# Designing a minibinder for a Neisseria FG-GAP repeat protein

The target is an FG-GAP repeat protein from Neisseria, possibly a single domain of it.

Target sequence: MKTTAFAAFLLSAPLLAQAAPLPEAVAHELDVLASVCRLSGGRPYGFRHAVEKADLNGDGIDDYMLDDGEFQCYGGSGIFGSRKGGGVTVFIGLPEGGAEKSFFHGAFGSKLDYAGRQAKAYIGVAGTLCGQTHEEEKRNGYEKCSRPLKWNAQARRFEIDMTVKRAPWY

Starting binder sequence: MEKVEDNAYKLDLGENEYGLPKFLRIIPSGDDVYIFEMDRDENGNLYVKQKIPITDPEDVEKVLKILKS

Predicted complex (target, then binder):
């Protein structure tokens, strides 16, 4: 939510000065979600909540993970949170400032794990990404699972790491 | 194709399995075009079924040409 100073006692210039602006690429993506929210009869609210900031590719520069399902749309709750709905977008931070989109995939949600030397991103996915055949999906419905993202430095992209043991999505 | 606000378009896709309307929202933004497949659950709640970002400049140009026709 971009706010100018509102309410006399909450003219929070220090709060605005304390919050670093999101890179243009990230803000642009959030504006698209806000547009979908408004066009669907909702009111966008607290949109920065949808963005996590961490070093995801190990270069010491903060990256950005946008989880559409965490985008708040008052009067349209859940519009982005379905299995087939929105997704997760990752932007790598650049040495000179700004960010570059390096991943998108449909997802139920995301998590960051800070236990290692750098944050590790996981996304909630389903179906063939969880080992189902298409016929198992049709017969049994979609199974959900958790998959980590892996940085491919050569391609400058994140990829869903299918080489690790899947975990349940809760 | 219906333009429903500045730089936003709606394309009707008929009805889903529940007999409820489904459609695309198409949003050009910056250098990209975003296509959202909008659907309704059995209770009639609107949701994004699929988000398709189009980022290849040649594909963006083709989509923009279609939107203007």
């Amino acid at each position: 939510m971009k706010t100018t100073a509102f309410a006399a006692f909450l003219l929070s210039a220090p709060l605005l000065a304390q919050a670093a602006p999101l890179p243009e690429a990230v803000a642009h993506e959030l504006d698209v979600l806000a547009s979908v929210c408004r066009l669907s009869g909702g009111r966008p609210y607290g949109f920065r909540h949808a963005v996590e900031k961490a070093d995801l590719n190990g270069d010491g520069i903060d990256d950005y993970m946008l989880d559409d399902g965490e985008f708040q749309c008052y009067g349209g709750s859940g519009i982005f949170g379905s299995r087939k709905g929105g997704g997760v977008t990752v932007f790598i931070g650049l040495p000179e400032g700004g960010a570059e989109k390096s991943f998108f995939h449909g997802a139920f949600g995301s998590k960051l794990d800070y236990a290692g030397r750098q944050a590790k991103a996981y996304i909630g996915v389903a179906g063939t990404l969880c080992g189902q055949t298409h016929e198992e999906e049709k017969r049994n419905g979609y199974e959900k699972c958790s998959r980590p993202l892996k940085w491919n430095a050569q391609a400058r992209r994140f990829e869903i790491d299918m080489t690790v043991k899947r975990a349940p999505w809760y | 194709m219906e333009k429903v606000e500045d730089n936003a378009y709606k394309l009707d896709l008929g009805e889903n399995e529940y007999g409820l309307p489904k459609f695309l929202r198409i949003i050009p933004s910056g250098d990209d075009v975003y296509i959202f497949e909008m659907d309704r659950d059995e209770n009639g709640n609107l949701y994004v079924k699929q988000k398709i970002p189009i980022t290849d400049p040649e594909d963006v140009e083709k989509v923009l040409k279609i939107l203007k026709s």

Every structure and outcome here is a computed prediction, not a laboratory measurement.

## Candidate 1: R25N and K49E

Binder R25 rests against target L39 and hydrogen-bonds to its backbone, while binder K49 brushes target K84 and G85. Do R25N and K49E improve on the starting design, our first incumbent?

Result: A predicted improvement, and both swaps carry forward. N25 only grazes target V36 and L39, but E49 forms a salt bridge with K84. Placing an acid beside that lysine plausibly helps, though neither swap is tested alone.

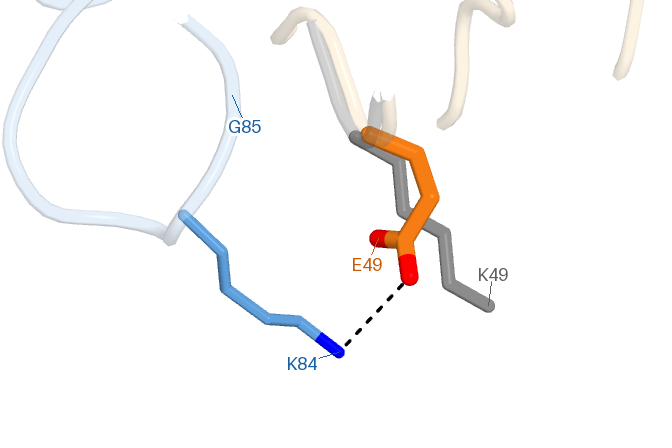
K49E beside target K84 and G85, with the old side chain gray, the new one orange and target residues blue. Each close-up shows one of several predicted models, with close polar atoms joined by dashes; the text counts only contacts that most of the models share.

## Candidate 2: L46P

Binder L46 lies against target S40. What binding outcome should we expect from proline here?

Result: Likely comparable, so the incumbent stays. P46 also meets S40, apparently an even trade in this sequence.

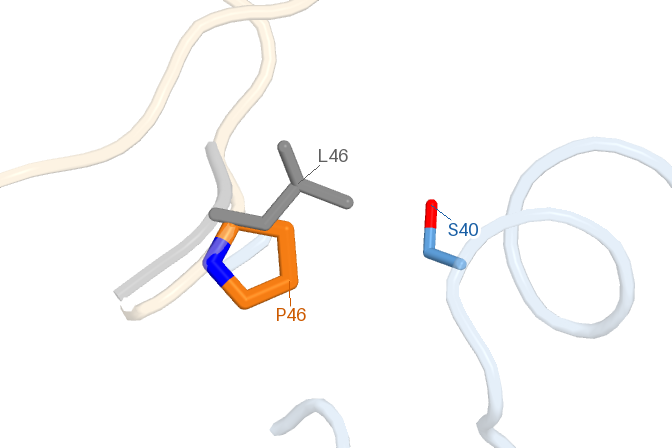
L46P beside target S40.

## Candidate 3: V4I and E49H

Binder V4 touches target L39, and binder E49 pairs with target K84. What is the net effect of V4I with E49H?

Result: A large predicted loss. I4 still meets L39, but H49 only skims target I79, K84 and G85. The K84 salt bridge disappears, as does one between binder E5 and target R38. Losing these charge pairs may explain the drop, though either swap could contribute.

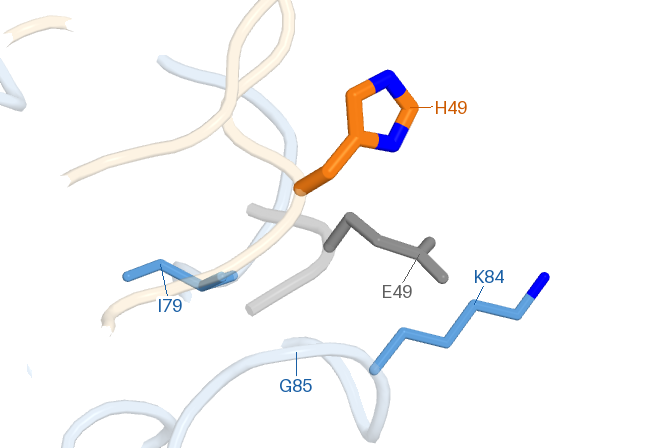
E49H with target I79, K84 and G85.

## Candidate 4: N25Q and P53E

Binder N25 grazes target V36 and L39, and binder P53 sits against target F104. Are N25Q and P53E an improvement or a regression?

Result: A predicted regression. Q25 reaches L39. E53 bridges to target K101, but gives up F104 and approaches the like-charged target E29. Repulsion and lost nonpolar contact may outweigh the new bridge.

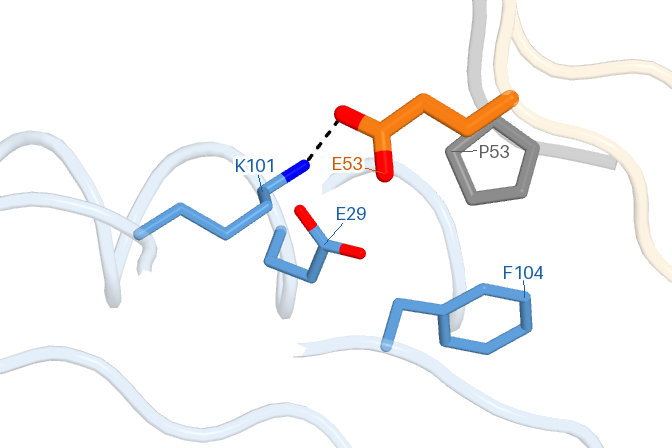
P53E among target E29, K101 and F104.

## Candidate 5: L46F and K51I

Binder L46 touches target S40. Binder K51 forms salt bridges with target E29 and D68 and lies along F104. How should L46F with K51I compare with the incumbent?

Result: Binding is likely much impaired. The binder cannot be placed reliably, so there are no new contacts to read. Removing a positive charge from between two acids is a reasonable suspect, but the pair cannot be separated here.

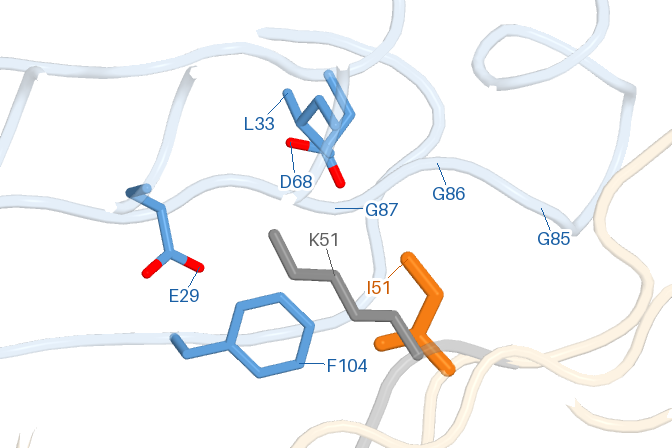
K51I with target E29, L33, D68, G85, G86, G87 and F104.

## Candidate 6: Y9W and K10Q

Neither Y9 nor K10, on the binder's second strand, keeps steady contact with the target. What net effect do Y9W and K10Q have?

Result: A predicted gain, and this becomes the incumbent. W9 makes no steady contact either, and Q10 just brushes target L39. Elsewhere, binder E5 gains a hydrogen bond to target S35, binder S29 shifts its hydrogen bond from target H28 to E29, and binder K51 loses its bridge to E29. The swaps' own contacts do not explain the gain, which may be indirect.

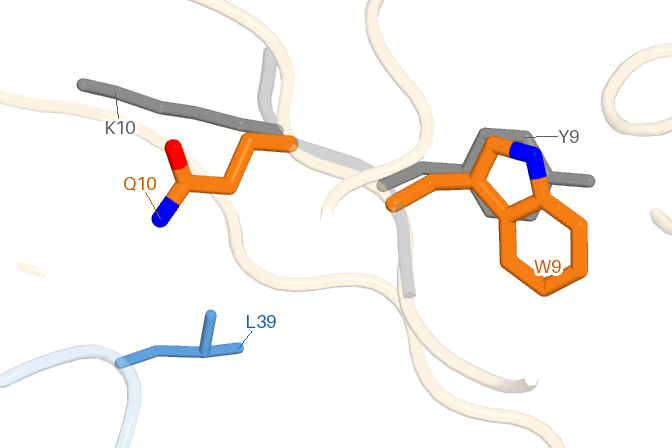
K10Q and Y9W, shown with target L39.

## Candidate 7: E5R and N25G

Binder E5 hydrogen-bonds to target S35, bridges to R38 and leans on L39. Binder N25 lightly touches target V36 and L39. Do E5R and N25G move binding forward or back?

Result: A large predicted regression. R5 lies against R38 and bonds to its backbone, but the salt bridge and the S35 bond are gone. G25 scarcely reaches L39. Charge reversal probably hurts, and glycine may also loosen its strand.

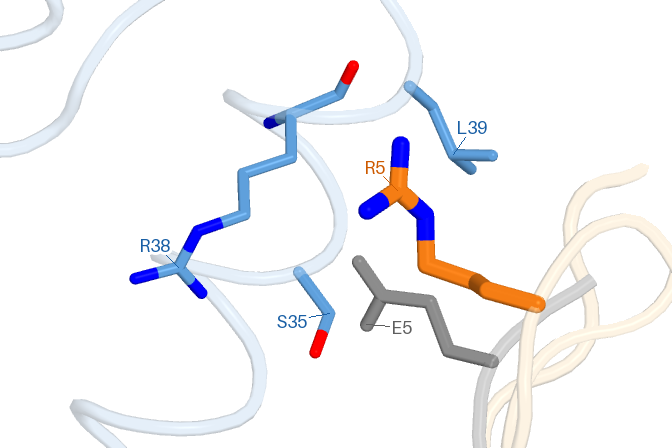
E5R beside target S35, R38 and L39.

## Candidate 8: E5V

Binder E5 again starts with its contacts to target S35, R38 and L39. What should we expect from valine alone?

Result: Likely impaired binding. V5 retains only a glancing contact with L39. Binder D6 takes up a salt bridge with R38, evidently without making up the loss. This single swap suggests that the glutamate itself matters.

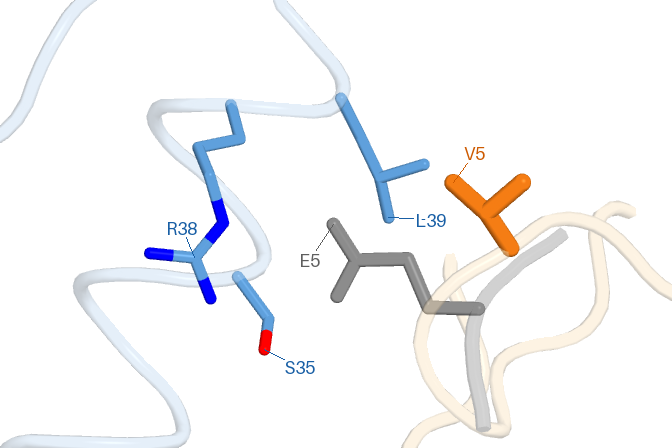
E5V beside target S35, R38 and L39.

## Candidate 9: E5A and S29L

Binder E5 engages target S35, R38 and L39, while binder S29 hydrogen-bonds to target E29. What is the net effect of E5A with S29L?

Result: A large predicted loss. A5 only grazes L39. L29 settles against target H28, D31 and V32, while binder I27 loses V32. The added nonpolar contact seems a poor substitute for the polar bonds, though leucine's own effect is unknown.

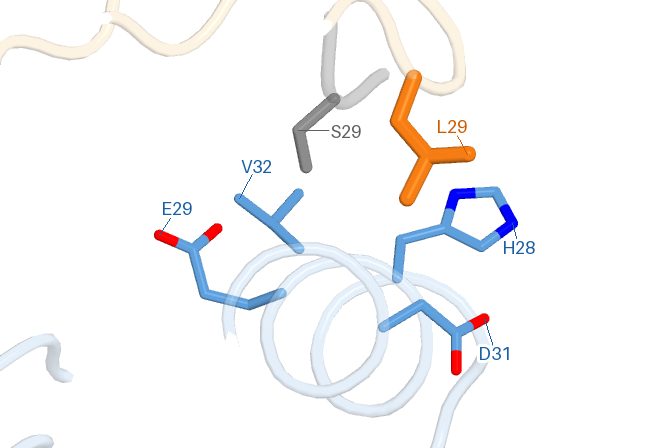
S29L with target H28, E29, D31 and V32.

## Candidate 10: K51L

In the incumbent, binder K51 pairs with target D68 and lies along F104. Is leucine an improvement or a regression?

Result: A large predicted regression, with no dependable binding arrangement. Leucine can offer nonpolar surface to F104 but no charge to D68. Together with the K51I candidate, this points to a need for lysine's long, positively tipped side chain.

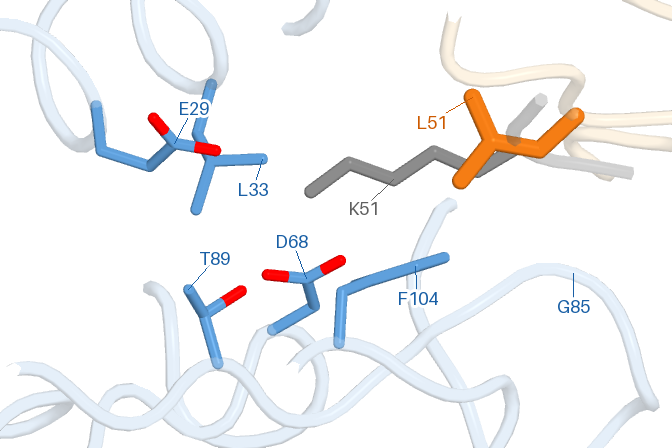
K51L laid onto the incumbent's pose, with target E29, L33, D68, G85, T89 and F104.

## Candidate 11: L46P

Binder L46 still touches target S40, but the incumbent now carries W9 and Q10. What outcome should we expect from proline in this setting?

Result: Likely improved binding, and L46P carries forward. P46 contacts target S40, G76 and I79. Binder F36 gains target F80, binder M38 gains I79, and binder R40 bonds to the backbone of target S40. The rigid ring may seat this region more snugly against the target's loop. Since the same swap was neutral earlier, its value appears to depend on the surrounding sequence.

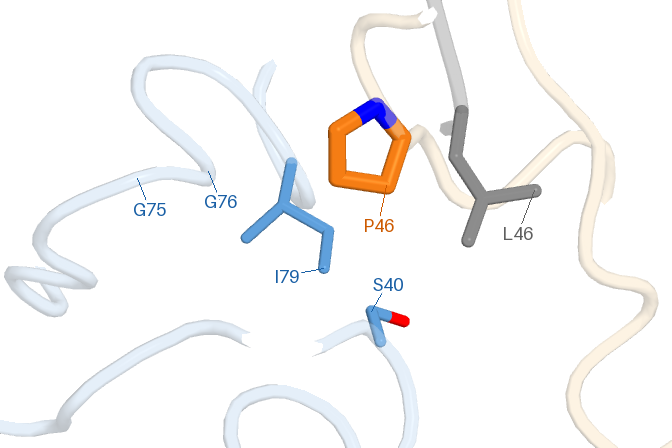
L46P with target S40, G75, G76 and I79.

## Candidate 12: E5D and E49K

Binder E5 holds target S35, R38 and L39, while binder E49 now only brushes target S82, K84 and G85. What do E5D and E49K do on balance?

Result: A large predicted loss. D5 makes only faint contact with S35 and R38, and K49 with G85. Aspartate keeps the charge but may lack the reach, while lysine restores a positive charge near K84. Either could be responsible.

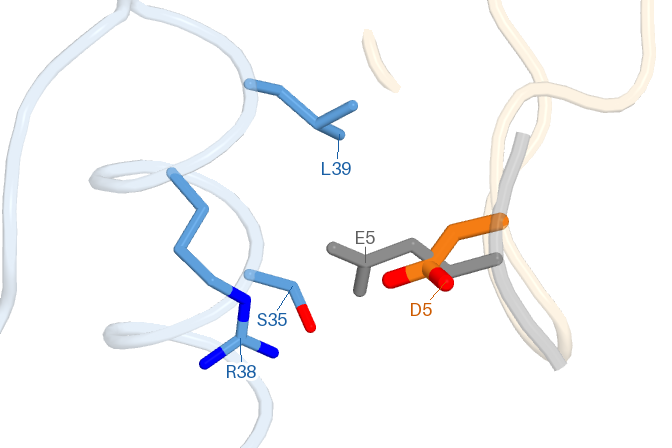
E5D beside target S35, R38 and L39.

## Candidate 13: N25M and R40N

Binder N25 grazes target V36 and L39, and binder R40 bonds to the backbone of target S40. Are N25M and R40N a step up or down?

Result: A predicted regression. M25 fits more closely against V36 and L39, but N40 has no steady contact, and binder P46 loses target G76 and I79. Closer contact at one spot may not repay loosening nearby.

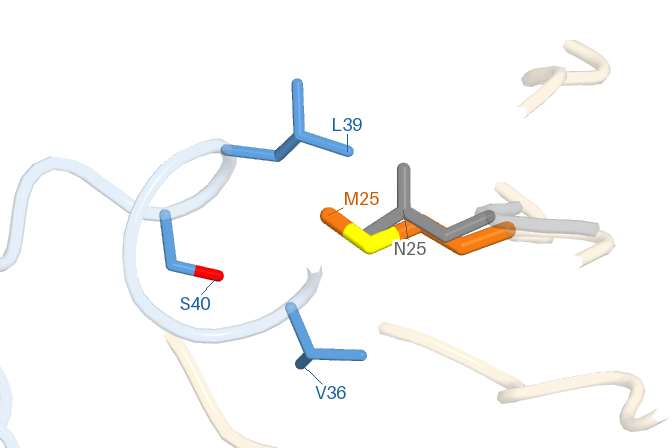
N25M with target V36, L39 and S40.

## Candidate 14: P53V

Binder P53 rests against target F104. How should valine fare?

Result: Likely impaired binding. V53 still meets F104, and small polar rearrangements elsewhere give no clear explanation. Proline may contribute backbone shape as well as contact.

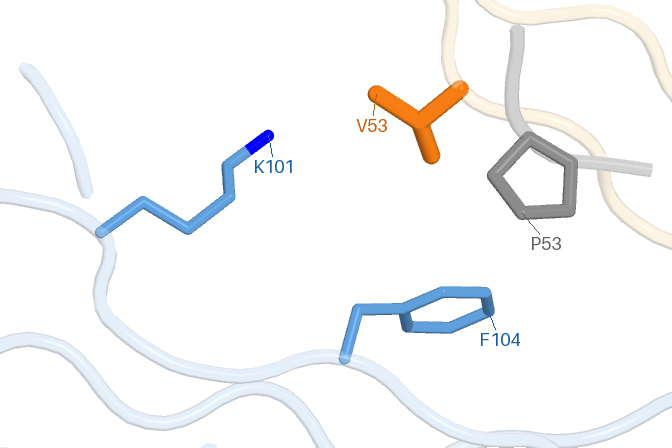
P53V beside target K101 and F104.

## Candidate 15: E5T and P46T

Binder E5 engages target S35, R38 and L39, and binder P46 meets target S40, G76 and I79. What is the net effect of threonine at both positions?

Result: A predicted loss. T5 merely skims L39, and T46 skims S40 and I79. Binder F36 and R40 also lose the contacts they gained with proline. Both sites loosen, so both swaps may contribute.

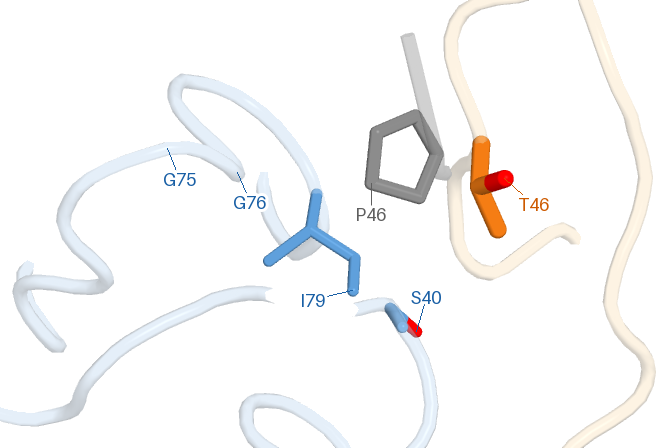
P46T with target S40, G75, G76 and I79.

## Candidate 16: F36Y and P53Y

Binder F36 nestles among target V32, L33, V36 and F80, while binder P53 touches target F104. Do F36Y and P53Y improve on the incumbent or fall behind it?

Result: A large predicted regression. Y36 keeps V32 and V36 but loses L33 and F80, and Y53 contacts target K101 and F104. A hydroxyl may fit poorly in the nonpolar pocket, although replacing P53 is already predicted to carry a cost.

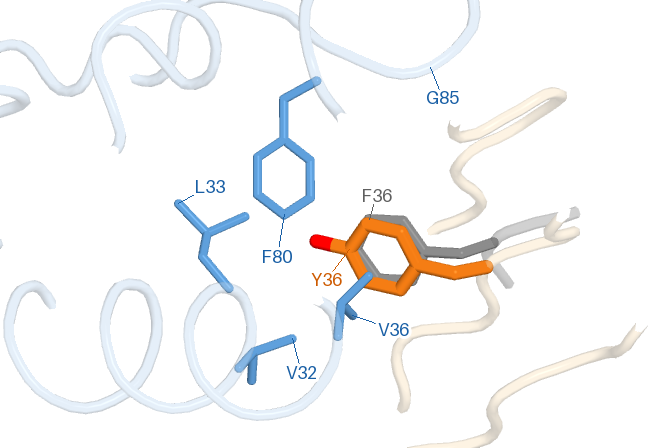
F36Y among target V32, L33, V36, F80 and G85.

## Candidate 17: P46M

Binder P46 touches target S40, G76 and I79. What should we expect from methionine?

Result: Likely impaired binding. M46 keeps only S40, as leucine did. Binder F36 loses target F80, and binder R40 and K51 each lose a hydrogen bond to the target's backbone. In this background, proline's compact shape seems more useful than length.

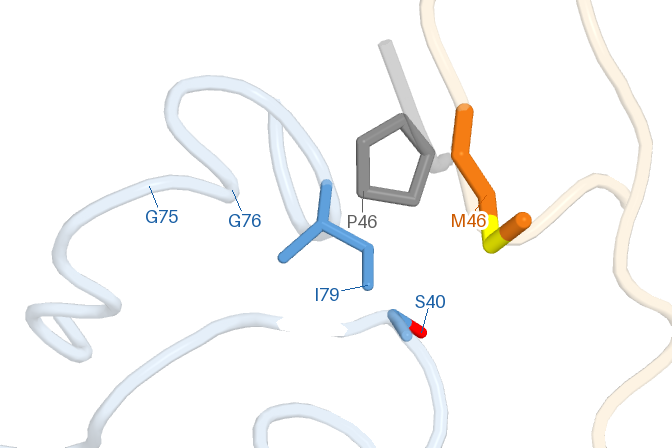
P46M with target S40, G75, G76 and I79.

## Candidate 18: F36S

Binder F36 contacts target V32, L33, V36 and F80. What net effect does serine have?

Result: A large predicted loss. S36 hardly reaches V36, and binder M38 loses target V36 and I79. This single swap suggests that the ring both fills the pocket and supports neighboring contacts.

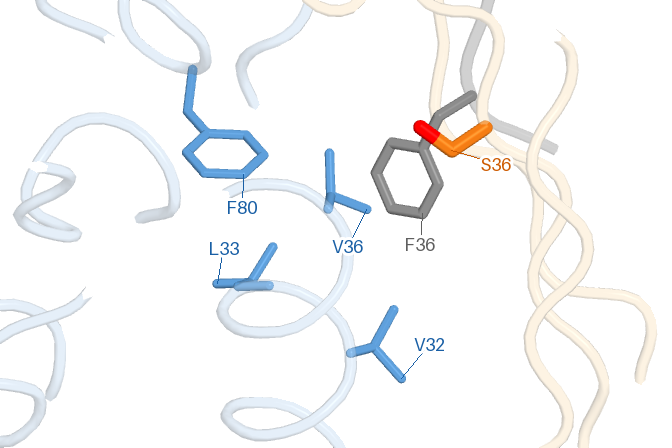
F36S among target V32, L33, V36 and F80.

## Candidate 19: F36E and Y47H

Binder F36 occupies that same pocket, and binder Y47 brushes target I79. Are F36E and Y47H an improvement or a regression?

Result: A large predicted regression, with no trustworthy placement of the binder. Burying an acid among nonpolar residues is probably costly, consistent with the other swaps at position 36. The role of Y47H remains unresolved.

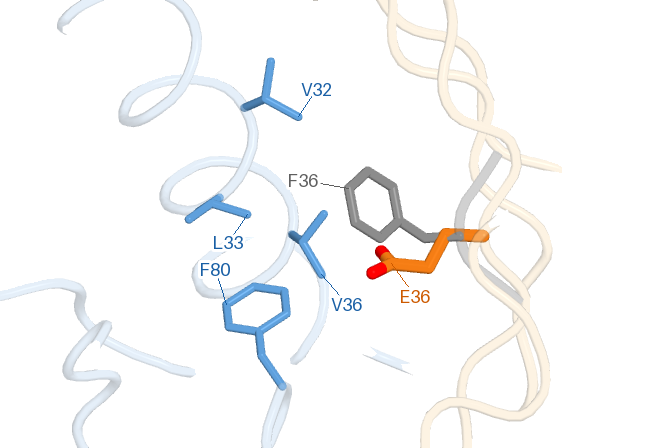
F36E laid onto the incumbent's pose, with target V32, L33, V36 and F80.

## The final design

Candidate 11 is the best overall, carrying Y9W, K10Q, R25N, L46P and K49E. It is predicted to bind far better than the starting design, with a confidently modelled interface.

Final binder sequence: MEKVEDNAWQLDLGENEYGLPKFLNIIPSGDDVYIFEMDRDENGNPYVEQKIPITDPEDVEKVLKILKS

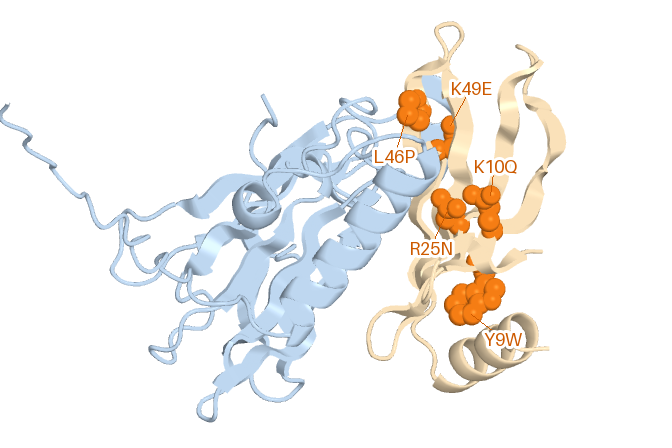
The final complex, with the target pale blue, the binder pale orange and side chains that differ from the start as orange spheres.

## What this target wants from a binder

The predictions favor a nonpolar center. Binder F36 fills the pocket between the target's helical V32, L33 and V36 and its loop residue F80, flanked by binder I27 and M38. Binder V48 and K51 pair backbone to backbone with that loop at I79 and K84. Proline is favored at binder position 53, against target F104, and at 46 once W9 and Q10 are present.

Around this center, the predictions favor matched charges with enough reach: binder E5 for target R38 and S35, and binder K51 for target D68. Binder D32 and Y34 also engage target K101, though neither is varied. N25, E49, W9 and Q10 are worth keeping, but their support comes only from paired swaps.

The predictions argue against small or polar residues at binder position 36, nonpolar replacements for K51, and shortening, neutralizing or reversing E5. More tentatively, they disfavor a positive charge facing target K84 or an acid crowding target E29. A new contact is not enough if established ones are lost to make it.